User: How does this 94-residue minibinder sit on its target, a bacterial CENP-V/GFA domain-containing protein?

Target sequence: MKTETGSCHCGAVKFEVDLEDGYQNVRRCNCSLCSRKGAIMAGVPLDRLRVTKGEDKLSLYQWNTRIAKHYFCSVCGIYTHHQRRSVPTEYGFNVACIHGVDLAAIGPVGASNGASQSLAPADPVPEQ

Starting design: GSKGYRFVANPFAIKEGDNWKVIAILDMRRGSHRVVQQFVLESIAYSEREARRKLREFVRLGRKLRSRRDMRRIARALKRLGFEVVYVKKPKRR

The two are predicted to dock like this:
């Protein structure tokens, strides 16, 4: 297992990610948000990614079911990571944020499908 | 909420094959977006009717989520209803 470090563009947000065997689940998500961001994401379990600087500088965006949590730097706007909707025990992280990454050498890029049938409650739980 | 914390309960179900995965996320948040404690629970439902029933039960329990103590109490109640805790984020020590 190798720990990589990453950051947004401006350096206000930094994180570490523990990679067991290189980048896993390298993908470009096809949902309406992700298609606009264009980020190539890799996946890890939630306990393998740690924000080490600037947690208070992260912005959180959620829509629809609000299960997915999308994080980006509030200073420079760079998308860093998200808690996945369909697999909420995983983070995706933007591989371009990893220091020293060679984007041209990133392996096959898959597509995530957000089209799965879903249910939400008729009466949402009020935020407390 | 307790000491400037907000508490959020997120019910959701997604179809997996012929079954449904019912997802319950309990957040304790500070400020606008910092998640400081989280439970992620999942349950398998074998019909849409069952998935909707489990969602209604989570909504009922989630409305009682008002404190850090409630985070644990509600997670245990969900476990008795057939949910499995699949992830826990604990608050950092001070």
């Amino acid at each position: 297992m190798k720990t990589e470090t990453g950051s947004c563009h401006c350096g206000a947000v930094k994180f570490e990610v523990d990679l067991e065997d290189g980048y896993q689940n390298v993908r470009r998500c096809n949902c309406s948000l992700c298609s606009r961001k264009g980020a190539i994401m890799a996946g890890v379990p939630l306990d393998r990614l740690r924000v080490t600087k600037g947690e208070d500088k992260l912005s959180l965006y959620q829509w629809n079911t609000r299960i997915a949590k999308h994080y980006f730097c509030s200073v420079c706007g760079i998308y860093t990571h998200h808690q996945r909707r369909s697999v909420p025990t995983e983070y995706g992280f933007n591989v371009a944020c990893i220091h020293g990454v060679d984007l041209a050498a990133i392996g096959p890029v898959g597509a995530s499908n957000g089209a799965s049938q879903s249910l939400a409650p008729a009466d949402p739980v009020p935020e407390q | 909420g307790s000491k400037g914390y907000r508490f959020v309960a997120n019910p959701f179900a997604i179809k997996e094959g012929d079954n449904w995965k019912v997802i319950a996320i309990l957040d304790m948040r500070r400020g606008s977006h910092r998640v400081v404690q989280q439970f992620v629970l999942e349950s398998i439902a074998y019909s849409e009717r069952e998935a909707r029933r489990k969602l209604r039960e989570f909504v009922r329990l989630g409305r009682k989520l008002r404190s850090r103590r409630d985070m644990r109490r509600i997670a245990r109640a969900l476990k008795r209803l057939g949910f499995e805790v699949v992830y826990v984020k604990k608050p950092k020590r001070r």

Expert: All structures and binding effects described here are computed predictions, not measurements. The binder's first strand runs along the target's C-terminal tail, with Ala13 and Lys15 making backbone hydrogen bonds to target Leu119 and Gln117. Its helix also lies against that tail. The second and third strands cover target Ile67 and Pro88, and binder Asp27 and Arg34 form salt bridges with target Lys69 and Glu55.

User: What does p.Phe12Asp + p.Gln38Asn do to the binder?

Expert: Predicted binding is about the same, so the starting design stays. Phe12 packs against target Thr65, Ile67, Arg85 and Ser118. Asp12 hydrogen-bonds to Thr65 and Ser118 and forms a salt bridge with Arg85, while the shorter Asn38 loses the hydrogen bond to target Gln83. Gain and loss may cancel.

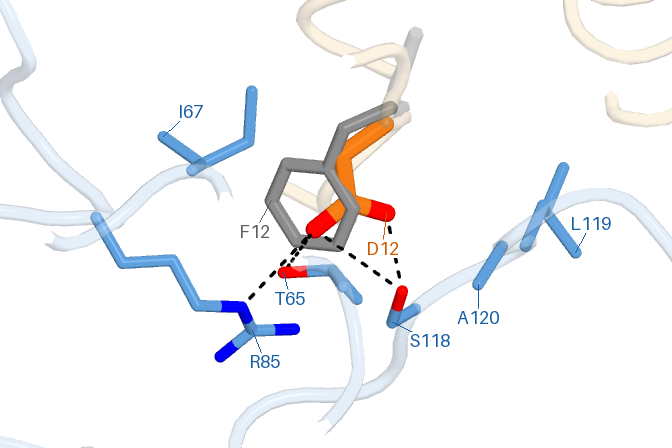
The p.Phe12Asp change near target Thr65, Arg85 and Ser118, with the old side chain gray, the new one orange and target residues blue. Each close-up shows one of several predicted models, with close polar atoms joined by dashes; the text counts only contacts that most of the models share.

User: And p.Trp20Val + p.Arg63Tyr?

Expert: This variant is inferior by the score and is dropped. It has no reliable placement on the target. Valine is probably too small to replace Trp20 across target Gln117, Ser118 and Leu119, but the helix also loses Arg63, near target Gln128, so either change could be responsible.

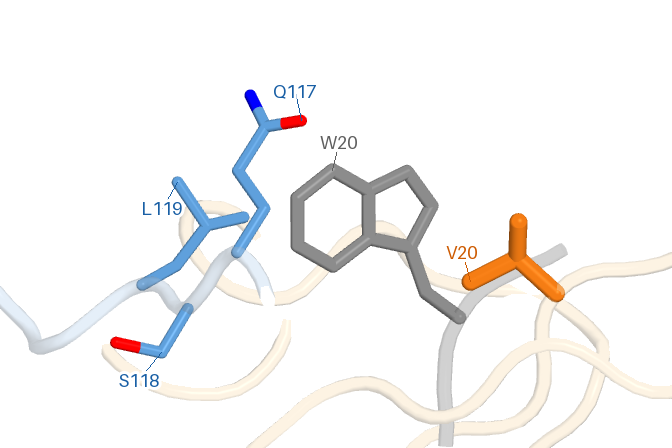
The p.Trp20Val change, laid onto the earlier pose, beside target Gln117, Ser118 and Leu119.

User: What about p.Glu42Met, in the third strand?

Expert: The score hardly moves, and Glu42 stays. It only grazes target Pro88, and methionine finds no lasting contact, so the position appears peripheral.

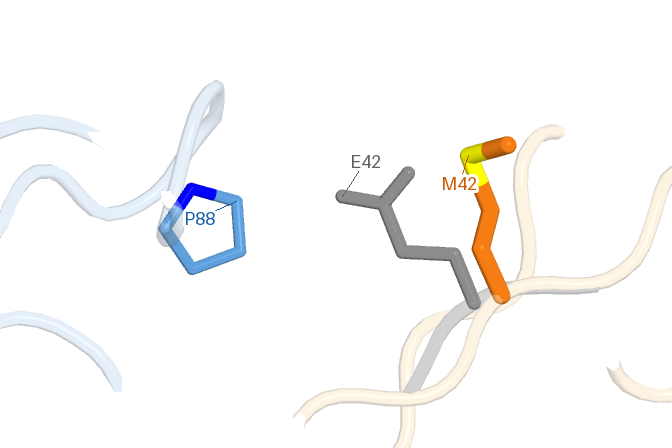
The p.Glu42Met change near target Pro88.

User: How does p.Val40Phe + p.Arg52Lys fare?

Expert: Predicted binding is weaker, and neither change is kept. Val40 rests on target Pro88, and Arg52 on target Leu119. The variant's pose is uncertain; a phenyl ring may crowd Pro88, though the lysine could also contribute.

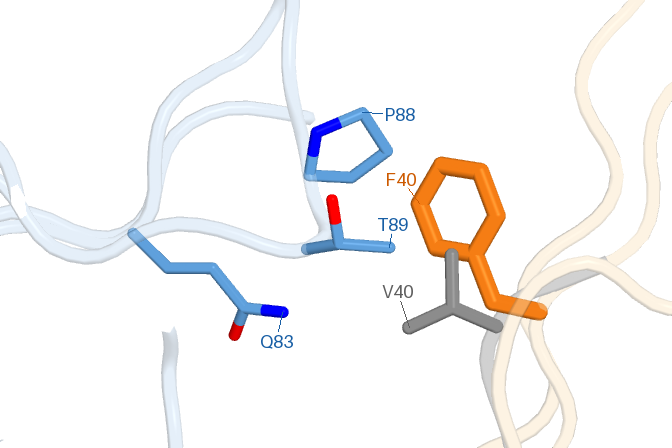
The p.Val40Phe change near target Gln83, Pro88 and Thr89.

User: What comes of p.Ile23Met + p.Ile25Arg, in the second strand?

Expert: The pair is inferior by the score and is set aside. Both isoleucines touch target Pro88, and Ile25 also meets Ile67. No dependable pose emerges, plausibly because flexible side chains, one of them charged, suit this nonpolar patch less well than branched ones.

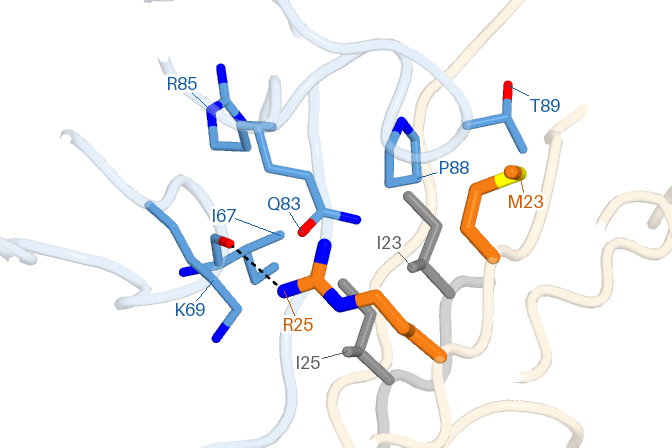
The p.Ile23Met + p.Ile25Arg changes near target Ile67, Lys69 and Pro88.

User: And p.Asn10Asp?

Expert: Predicted binding is essentially unchanged, so Asn10 remains. Asparagine touches target Ile67, whereas aspartate forms a salt bridge with target Arg66. The new ion pair may only repay the lost packing and the cost of shedding water.

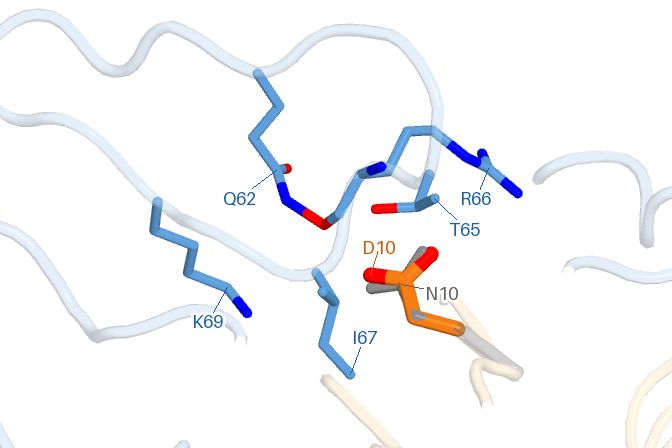
The p.Asn10Asp change near target Arg66 and Ile67.

User: What does p.Phe12Arg do?

Expert: It weakens predicted binding and is discarded. The model cannot place this variant with confidence. Arginine would bring a positive charge beside target Arg85, so repulsion is a likely cause.

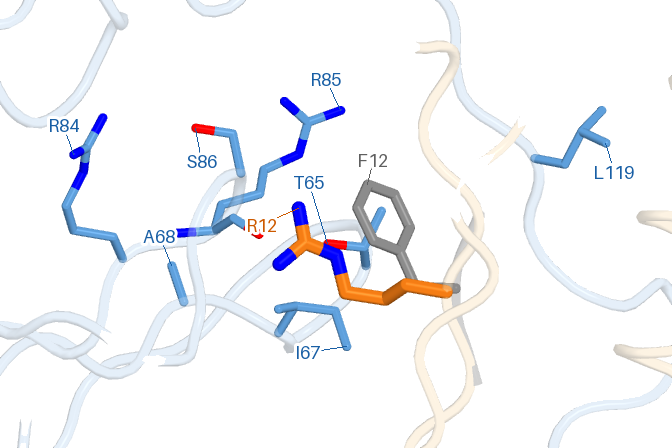
The p.Phe12Arg change, laid onto the earlier pose, near target Thr65, Ile67 and Arg85.

User: How about p.Phe12Glu + p.Val40Ile?

Expert: This variant is far superior by the score and becomes the best design so far. Glu12 packs against target Thr65, Arg85 and Ser118, adding a salt bridge to the arginine and hydrogen bonds to both hydroxyl-bearing residues. Ile40 keeps target Pro88 and, being slightly larger than valine, reaches Thr89. Nearby, binder Ile23 gains contact with target Ile67. Both changes look useful, but neither can be credited alone.

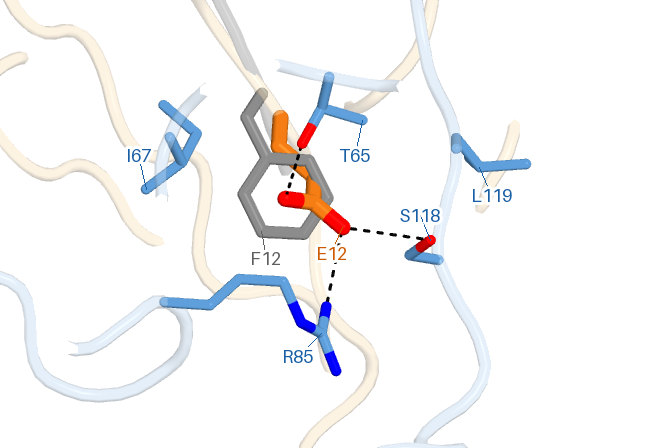
The p.Phe12Glu change among target Thr65, Arg85 and Ser118.

User: With those carried forward, what does p.Pro11Thr do?

Expert: Predicted binding is stronger, making this the best design so far. Both residues pack against target Pro121, so the local contacts do not explain the gain. Removing proline restores a backbone NH and may relax the first strand. Binder Arg63 also gains contact with target Val125, while Leu55 loses target Ala120.

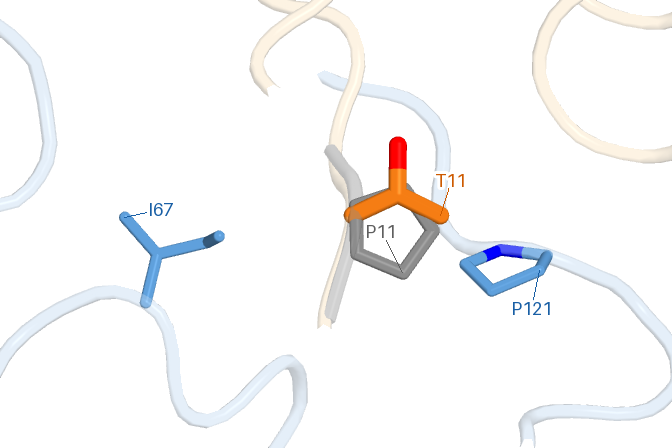
The p.Pro11Thr change near target Ile67 and Pro121.

User: And p.Glu12Met?

Expert: The two are about level by the score, and Glu12 stays. Methionine gives up the salt bridge and hydrogen bonds but packs against target Thr65, Ile67, Arg85 and Ser118. A negative charge is therefore apparently optional here, since nonpolar packing can substitute.

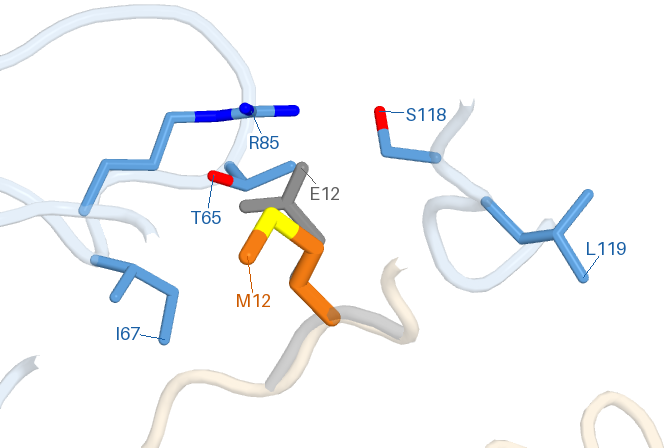
The p.Glu12Met change among target Thr65, Ile67, Arg85 and Ser118.

User: What happens with p.Ala13Phe?

Expert: Predicted binding is much weaker, so Ala13 is retained. The alanine packs against target Leu119 and pairs with its backbone. The variant has no trustworthy pose, and a likely reason is that the bulky ring holds the two backbones apart.

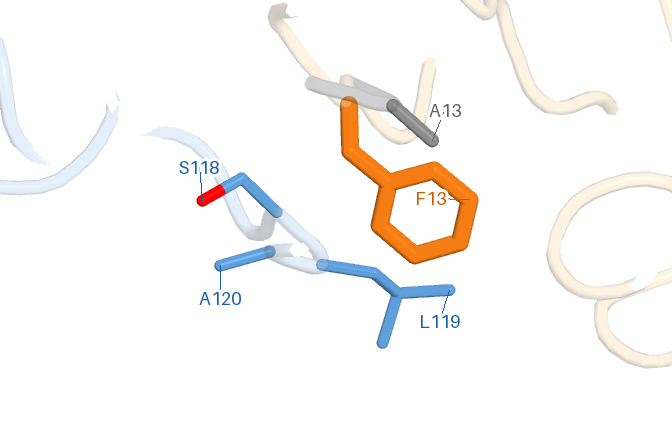
The p.Ala13Phe change, laid onto the earlier pose, beside target Ser118, Leu119 and Ala120.

User: And p.Ile40Val + p.Ala51Glu?

Expert: By the score this pair is far inferior, and it is dropped. Its placement is unresolved. Returning to valine may forfeit the contact with target Thr89, while Glu51 puts a larger, charged group where alanine just brushes target Leu119. The starting design accommodates Val40, which casts suspicion on Glu51 without isolating it.

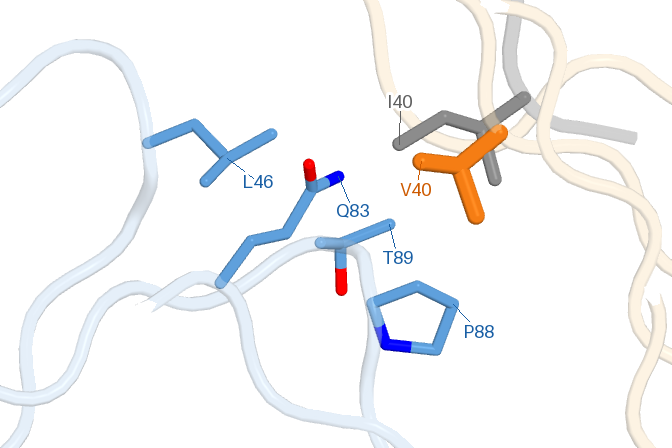
The p.Ile40Val change, laid onto the earlier pose, near target Pro88 and Thr89.

User: How does p.Lys15Thr + p.Val35Glu compare?

Expert: It has weaker predicted binding and is not kept. Thr15 preserves the backbone bond and packing with target Gln117. Glu35 still touches target Lys69 and adds a salt bridge to it, plus a hydrogen bond to target Tyr71. However, binder Gln38 loses its bond to target Gln83. The contacts do not clearly account for the decline, which shows that extra polar bonds need not help overall.

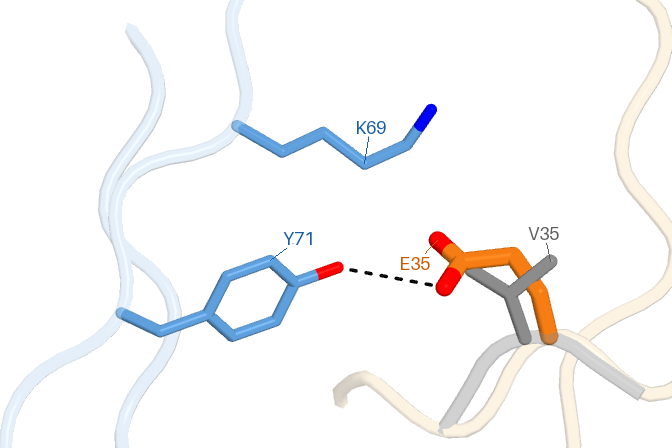
The p.Val35Glu change beside target Lys69 and Tyr71.

User: What about p.Thr11Ala + p.Arg66His?

Expert: The score shows no real difference, and the best design so far stands. Ala11 only skims target Thr65, Ile67 and Pro121, and His66 loses the binder arginine's faint contact with target Gln128. Tolerance of alanine suggests that the earlier gain at position 11 owes more to removing proline than to threonine itself.

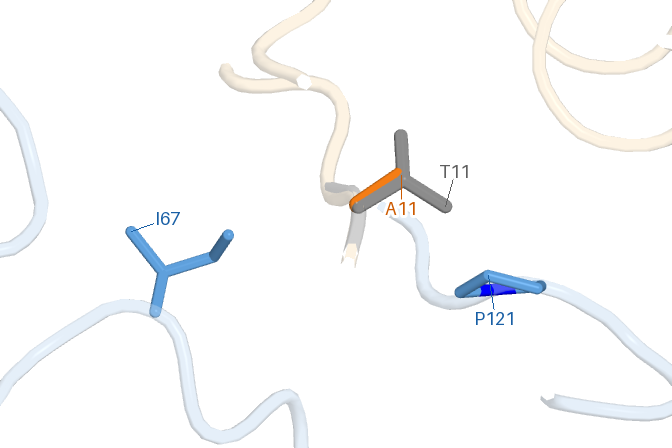
The p.Thr11Ala change near target Ile67 and Pro121.

User: And p.Arg34Gln?

Expert: Predicted binding holds steady, and Arg34 stays. Glutamine still packs against target Glu55 without the salt bridge, so that ion pair seems to contribute little.

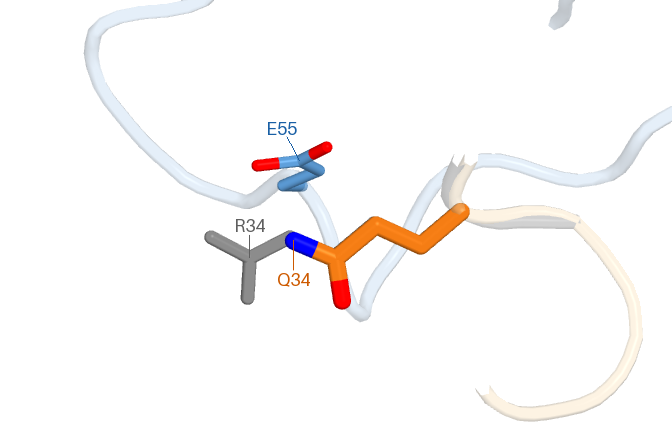
The p.Arg34Gln change beside target Glu55.

User: What does p.Arg52Gln do in the helix?

Expert: It is about equal by the score and is not adopted. Both side chains lie against target Leu119, suggesting that their carbon stems matter more than charge.

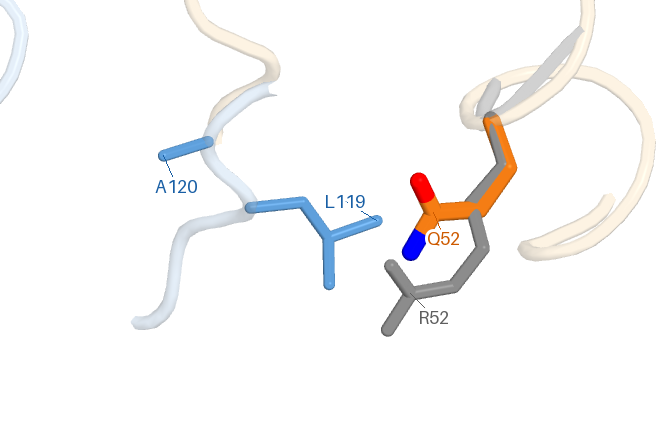
The p.Arg52Gln change beside target Leu119 and Ala120.

User: And p.Ala9Lys + p.Arg63Glu?

Expert: The variant is inferior by the score and is dropped. Ala9 touches target Val125. In the best design so far, Arg63 also packs there, forms a salt bridge with target Asp123 and hydrogen-bonds to the backbones of Asp123 and Pro124. Neither replacement keeps a stable contact, and binder Val59 loses Val125 too. Glu63 may repel Asp123, although Lys9 could share the blame.

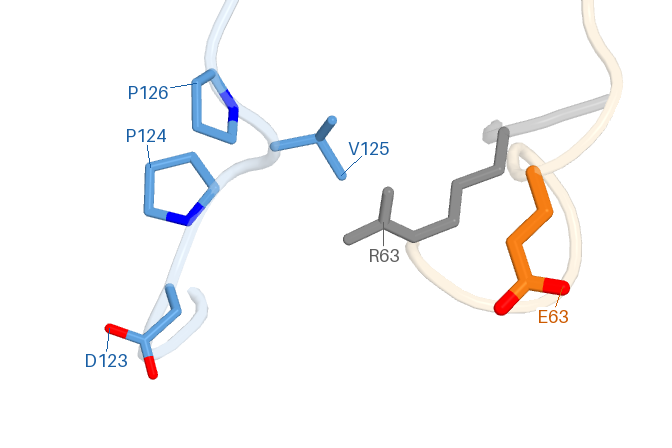
The p.Arg63Glu change near target Asp123, Pro124 and Val125.

User: Which design is best overall?

Expert: The one carrying p.Pro11Thr + p.Phe12Glu + p.Val40Ile. Its predicted binding is much stronger than the starting design's, and its interface is modelled with confidence.

Final design: GSKGYRFVANTEAIKEGDNWKVIAILDMRRGSHRVVQQFILESIAYSEREARRKLREFVRLGRKLRSRRDMRRIARALKRLGFEVVYVKKPKRR

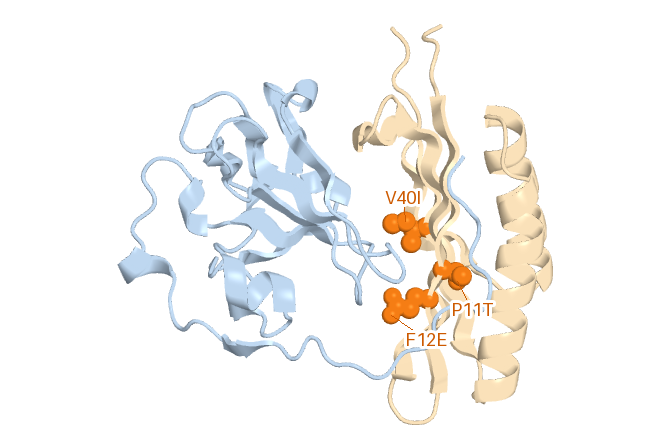
The whole final complex, with the target pale blue, the binder pale orange and side chains that differ from the start as orange spheres.

User: What does this target want from a binder?

Expert: The predictions favor a strand paired with the target's tail at Gln117 and Leu119, with small alanine at binder position 13 and threonine or alanine in place of proline at 11. Position 12, facing target Thr65, Arg85 and Ser118, does well with glutamate or methionine.

On weaker evidence from paired changes, they favor branched nonpolar side chains at binder positions 23, 25 and 40 over target Ile67, Pro88 and Thr89. The same caution applies to keeping Trp20 and small Ala51 by target Leu119, and Ala9 and Arg63 by target Val125 and Asp123. Binder positions 10, 34, 42 and 52 tolerate at least one alternative.

The clearest things to avoid are a bulky ring at 13 and a positive charge at 12. An added salt bridge is not enough in itself to expect stronger binding.